# Side-chain swaps in a minibinder against a bacterial M22 peptidase

The target, a bacterial peptidase M22 (glycoprotease), has the sequence: MSPANMKILALDTSTSSGSVALMEGPILTAEWTLQSARTHNRRLLRTIDDLLRQTGRELAEMDGFAVSTGPGSFTGIRIGLTSMKTLAWVLGKPFAGIPTLDALAAPFRFSRLPVCAMLDARKKEVYCALYRADESNRICRPGPYRAIAPERIVDMIEEPTIFCGDGWLLYRRTLMEKLGRLAVEAPASQHVVRAGAVAELAARKFSAGMADDPVTAVPIYVRPSEAEINYPHLGQPSKSPADIDPDRCF

The starting design, a helical minibinder of 88 residues, has the sequence: MKEEIKKYVEEAKKELSKGPNPKKLIKIIKKVLKKFPEDKEEIVDAFKDLFDFLIETKEEGDLSEEQEKEFLEVIFEYLKLKYKYLGK

Backbone model:
Amino acid sequence: MSPANMKILALDTSTSSGSVALMEGPILTAEWTLQSARTHNRRLLRTIDDLLRQTGRELAEMDGFAVSTGPGSFTGIRIGLTSMKTLAWVLGKPFAGIPTLDALAAPFRFSRLPVCAMLDARKKEVYCALYRADESNRICRPGPYRAIAPERIVDMIEEPTIFCGDGWLLYRRTLMEKLGRLAVEAPASQHVVRAGAVAELAARKFSAGMADDPVTAVPIYVRPSEAEINYPHLGQPSKSPADIDPDRCF
Amino acid sequence: MKEEIKKYVEEAKKELSKGPNPKKLIKIIKKVLKKFPEDKEEIVDAFKDLFDFLIETKEEGDLSEEQEKEFLEVIFEYLKLKYKYLGK
């Protein structure tokens, strides 16, 4: 499939916010994004229908479907995943699942600074991961996804770091007090998972022949492990792009 | 939209107001599809706002694991019917 002509319908339902996007080749034709403190996943199917109507497109014209797979809201992720898997299956089109934190970090692939993507995990925890751009301007995740108390973020940060996501918005006051100049806030538009970023990462997977099997695609589950609790430096970001596992770059 | 189909939509709205019950909602739509086999596209379209509402009111932790599975099956069946009859 030529990337220049590929139509991708993508969505994120993994947080209290929601986003739907249509990407046509390199052009984000439409994106609906709502950042809300209220219940998530509102108007998912209606939003898809409205977006297609306003752009003059039919679902049968889509060349692929994409969805964020978490971590995040279990219910929201499952609704979004089931919806996109079903559309891909019914229409006989490629499918891609995209880790939610990767989509949140992806817009920063040209940054000289590392990026800490953070999502509210409820119960005074956050899902987070550290990212850094490599020499090819791909965003790379040298360590694992984590589910930790927000206070533990301080232990991960050794240099000025961009912070993004609704987990940052929730805990920013405390973290800015503790991190000082090491905490660099992302622009306001970059704290919500954008379905356009999901579509862009999916386009890369489709172009590389790496579409996911919709039958086997499952949500990403992150739990604190005893190893991470007892050995807090495990999964620290690589100091060099050359040390990063290539499978964690995109 | 046919008046009989409208009656089933109102029945489904009434059931939804009692709280989410995906098994009852699935039963209603399947009954309507069986009774009006020539109107499947109209039926699926008539129920889409109810399914959007059901999805919109669902919050994490509101349903048991079994109830969540049933809820996801409703979404799957609705999308299959919608795109079999409306997605062409």

The site has two parts. Binder helix 3 lies along a basic stretch of the target, where R42, R43 and R46 neighbour the nonpolar L45. Binder helix 4 covers a largely hydrophobic target surface that includes I79, T86, L87 and W89, with R78 at one end. All structures and binding outcomes here are computed predictions, and none is measured. Each design makes one swap in the running best and is compared with it.

## Helix 3 and the basic stretch

The swap E56Q is predicted to weaken binding. In the starting design, binder E56 rests against target R42 and R43, forming a salt bridge with R43 and a hydrogen bond to its backbone. With glutamine, the binder has no reliable placement. Since glutamine is similar in size but neutral, the charge is probably what matters.

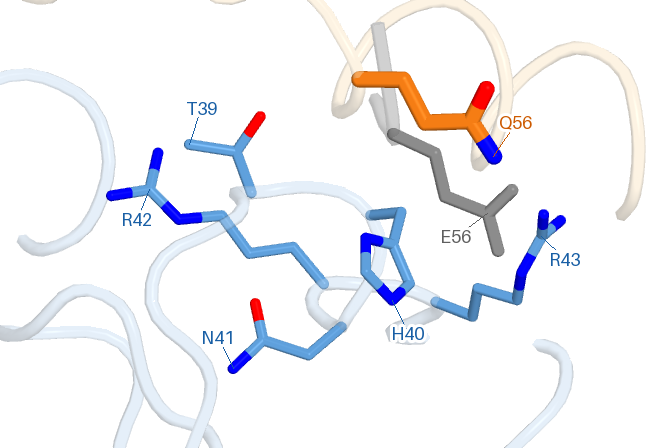
Binder swap E56Q, with the old side chain in gray, the new one in orange and target residues T39 to R43 in blue. Only one of the repeated predictions is pictured each time, with dashes for its possible hydrogen bonds; the text goes by what most predictions agree on, which may be fewer bonds.

In the presence of F53D, predicted binding appears enhanced. Binder F53 has no consistent partner on the target, whereas aspartate forms a salt bridge with target R43, and binder E56 gains contact with target H40. An acid seems to suit this arginine-rich surface better than an aromatic ring. The design becomes the running best.

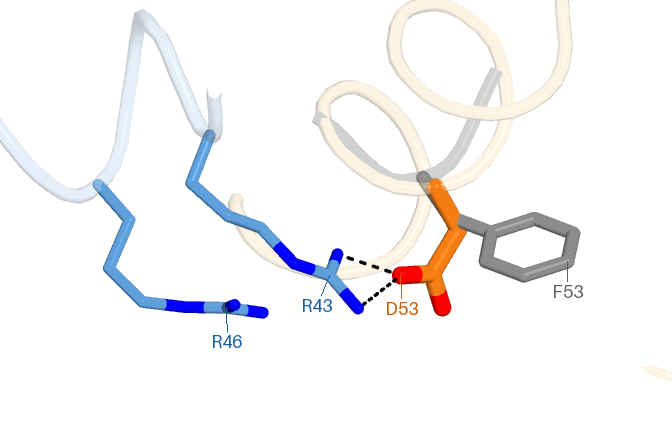
Binder swap F53D beside target R43 and R46.

Computationally, the binder carrying E59K compares unfavorably with the running best. Binder E59 hydrogen bonds to target T39, and the lysine version yields no trustworthy complex. Reversing the charge plausibly costs that bond and brings repulsion from the nearby target arginines.

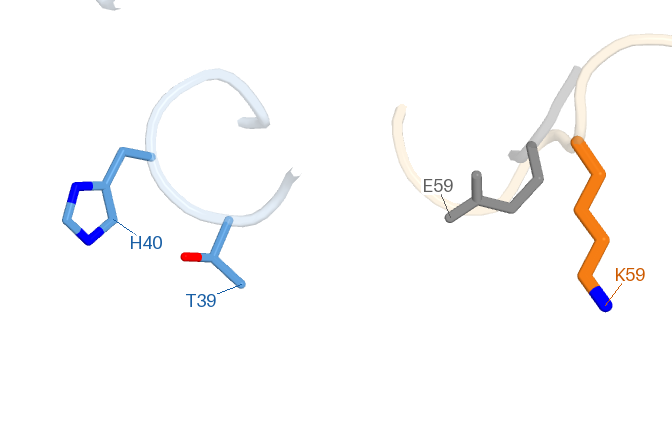
Binder swap E59K beside target T39 and H40.

With D53L, predicted binding suffers. Leucine cannot keep the salt bridge to target R43, and the binder's position becomes uncertain. Both leucine and phenylalanine fare worse than aspartate, which suggests that this position benefits from charge more than from nonpolar bulk.

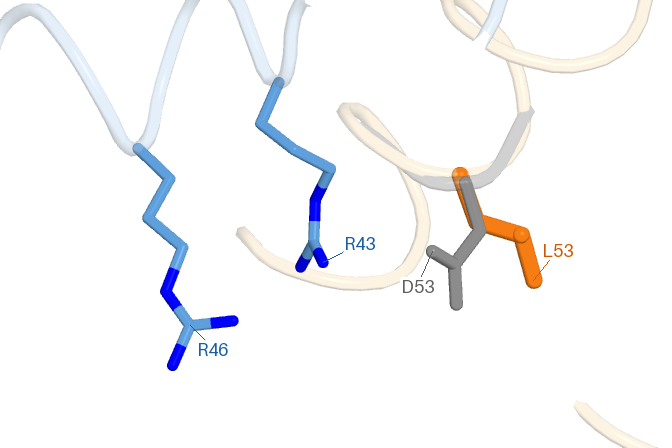
Binder swap D53L near target R43 and R46.

Swapping binder D49 for leucine, D49L, is expected to weaken binding. The aspartate pairs with target R46, and without it no dependable arrangement emerges. This acid also appears to help hold helix 3 against the basic stretch.

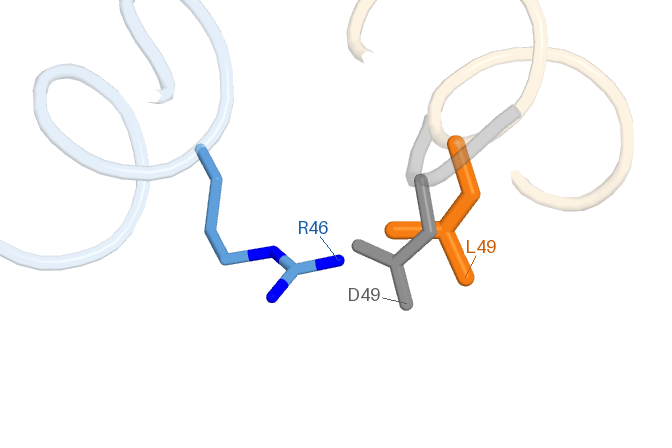
Binder swap D49L next to target R46.

In the presence of E56L, modelled binding appears diminished. In the running best, binder E56 lies against target H40 and R43 and forms a salt bridge with the latter. Leucine leaves the docking unresolved. Neither an amide nor a hydrocarbon replaces glutamate here, strengthening the case for a negative charge.

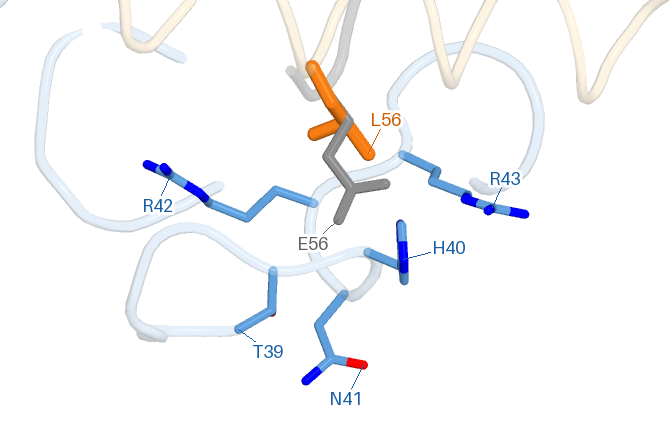
Binder swap E56L with target H40, R42 and R43.

## Helix 4 and the C-terminus

Computationally, the design carrying L72M binds comparably to the running best. Binder L72 contacts target R78 and T82, while methionine contacts R78 and I79. Elsewhere, binder F51 reaches target L45 and binder E68 reaches target F74. A flexible nonpolar chain of similar size seems an even exchange, and leucine is retained.

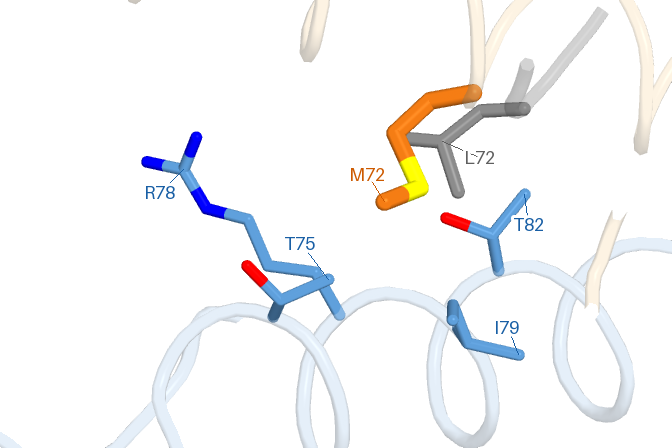
Binder swap L72M among target T75, R78, I79 and T82.

With K88Y, binding is predicted to suffer. The binder's terminal lysine only grazes target E58, and tyrosine only grazes target A60. Such marginal contacts do not explain the decline.

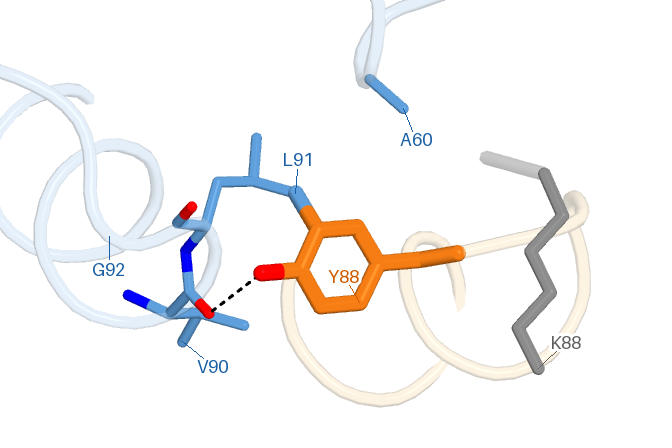
Binder swap K88Y near target A60, V90 and L91.

E68I greatly weakens predicted binding. Binder E68, on helix 4, lies along target R78 and forms a salt bridge with it. The isoleucine design cannot be placed with confidence. The ion pair probably anchors this end of the helix in a way that a branched hydrocarbon cannot.

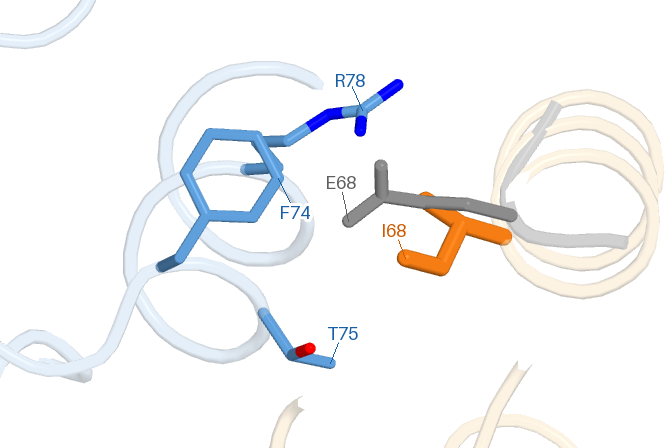
Binder swap E68I beside target F74, T75 and R78.

## Around target I79

In the presence of K58L, computed binding appears enhanced. Binder K58, on helix 3, merely brushes target T39, whereas leucine settles against target I79. Binder F51 also meets target L45, and binder D52 trades its contacts with target L44 and L45 for a salt bridge with R42. The new hydrophobic contact at I79 is a likely source of the gain, though these shifts may contribute. K58L joins F53D in the running best.

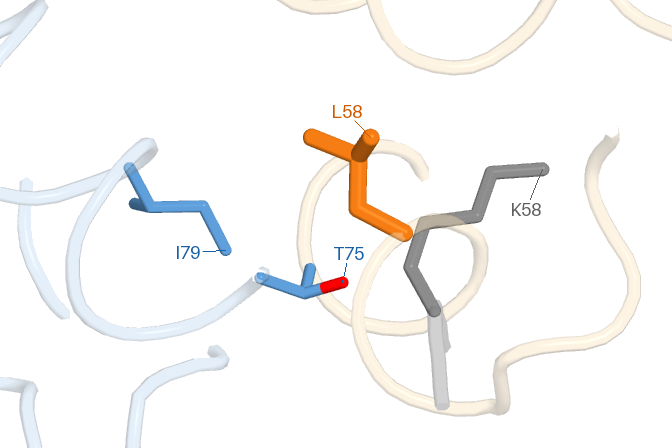
Binder swap K58L with target T75 and I79.

Computationally, the binder carrying L72Y binds less favorably than the running best. Leucine here contacts target R78 and I79, and tyrosine keeps both while adding T82. However, binder D52 loses its salt bridge with target R42, and binder I55 moves from target L45 to I79. Given that methionine is tolerated, the larger, rigid ring may be disturbing how helix 3 sits.

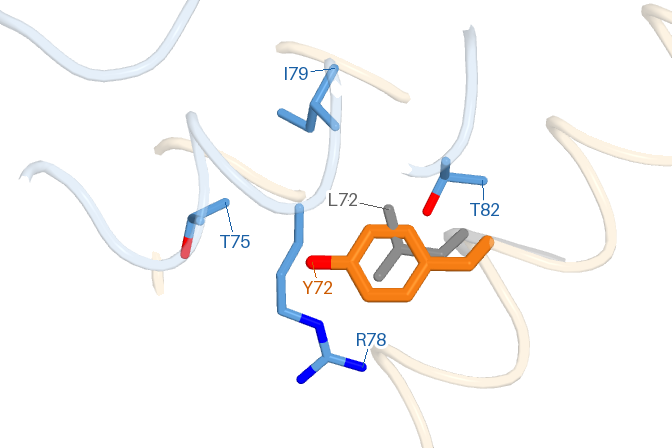
Binder swap L72Y among target R78, I79 and T82.

## Target residues R42 to R46

With D52Q, predicted binding suffers severely. In the running best, binder D52 forms salt bridges with target R42, R43 and R46. Glutamine leans on target L45 and R46 without any such pairing, and binder I55 loses contact with target N41 and R42. Removing a charge from the middle of the arginine cluster is the likely cause.

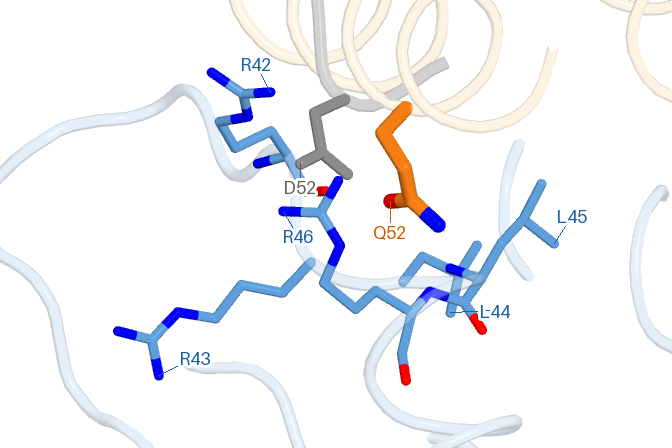
Binder swap D52Q beside target residues R42 to R46.

D52E is predicted to weaken binding. Glutamate hydrogen bonds to the backbone of target L44, L45 and R46 but does not reproduce the aspartate's salt bridges. Binder D53 and E56 also lose their pairing with target R42. The decline is smaller than with glutamine, suggesting that both the charge and the short reach of aspartate matter.

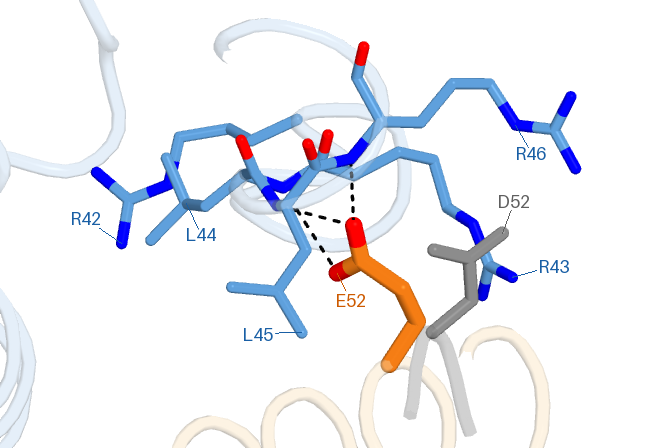
Binder swap D52E beside target residues R42 to R46.

## The far end of helix 4 and the tail

In the presence of Y83A, predicted binding appears greatly enhanced. Alanine touches target V90 and L91, just as the binder's tyrosine does. Elsewhere, binder K48 gains contact with target L45 and D49, while binder D52 loses its salt bridge with target R42 and binder D45 approaches the like-charged target D49. A smaller side chain may let the helices seat more closely, although these mixed changes do not explain the size of the gain. The swap is carried forward.

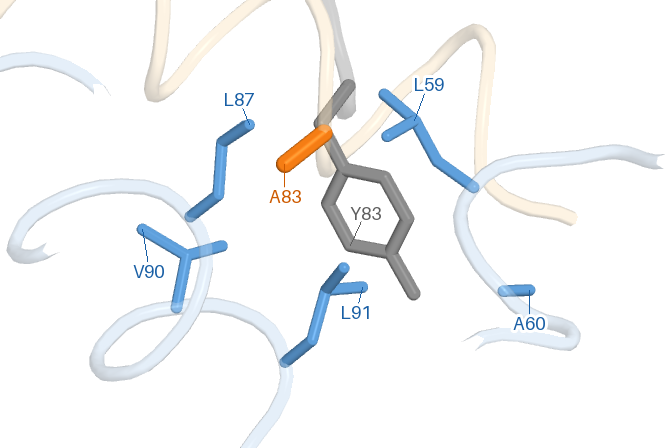
Binder swap Y83A among target L59, L87, V90 and L91.

Computationally, the design carrying K80N is on a par with the running best. Binder K80 lies across target W89 and V90, and asparagine keeps only V90. A new salt bridge between binder D49 and target R43 may offset the loss, or the lysine may simply contribute little. The running best keeps K80.

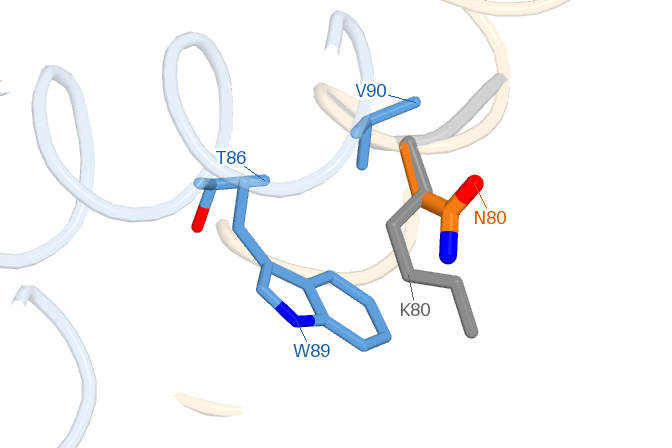
Binder swap K80N near target T86, W89 and V90.

With Y78S, modelled binding suffers heavily. The ring of binder Y78 presses against target L45, which serine scarcely reaches. Binder L79 also loses contact with target T86, and binder E68 no longer rests on target T75. New polar contacts along helix 3 do not compensate, so bulk over target L45 appears important.

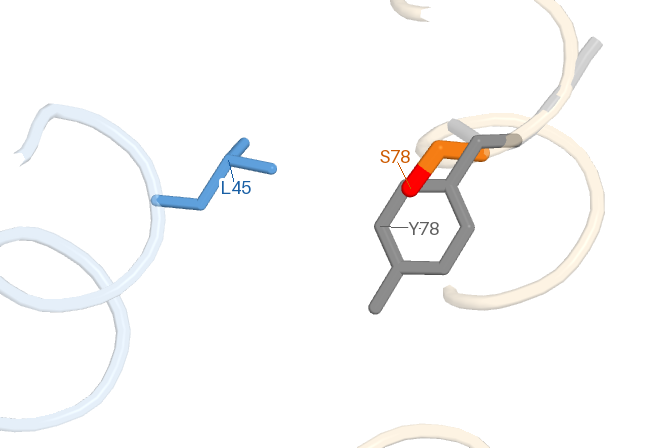
Binder swap Y78S next to target L45.

K88M has no clear effect on predicted binding. The binder's lysine skims target E58 and A60, and methionine skims only A60. The terminal charge seems dispensable, although the earlier tyrosine result shows that not every replacement is neutral. The swap is not kept.

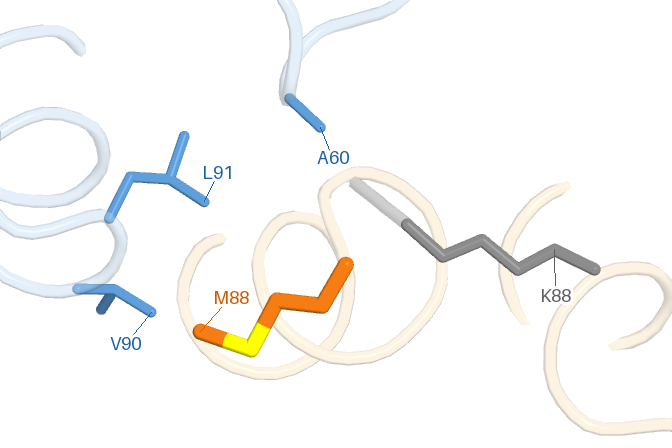
Binder swap K88M near target A60, V90 and L91.

## The interface as a whole

The best design overall combines F53D, K58L and Y83A, and is predicted to bind far better than the start.

Its sequence is: MKEEIKKYVEEAKKELSKGPNPKKLIKIIKKVLKKFPEDKEEIVDAFKDLFDDLIETLEEGDLSEEQEKEFLEVIFEYLKLKAKYLGK

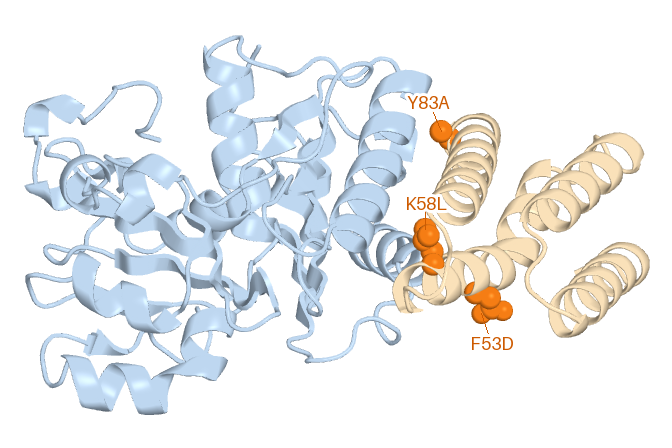
The whole final complex, with the target in pale blue, the binder in pale orange and the side chains from F53D, K58L and Y83A as orange spheres.

The predictions favor an acidic face on binder helix 3, with D49, D52, D53, E56 and E59 set against target R42, R43 and R46. Binder position 52 does best as aspartate, which in the final complex hydrogen bonds to the backbone of target L44 to R46. On helix 4, they favor an acid at position 68 opposite target R78.

Among the nonpolar contacts, they favor leucine at binder position 58 against target I79, leucine or methionine at 72, the bulk of tyrosine at 78 over target L45, and a small alanine at 83 beside target V90 and L91. Binder F76 and L79 cover the surface around target T86, and binder K48 and K82 pair with target D49, though no swap tests these positions.

The changes to avoid, by the same predictions, are neutralizing or reversing the interface acids, lengthening binder D52, cutting binder Y78 down to serine, and placing tyrosine at binder positions 72, 83 or 88.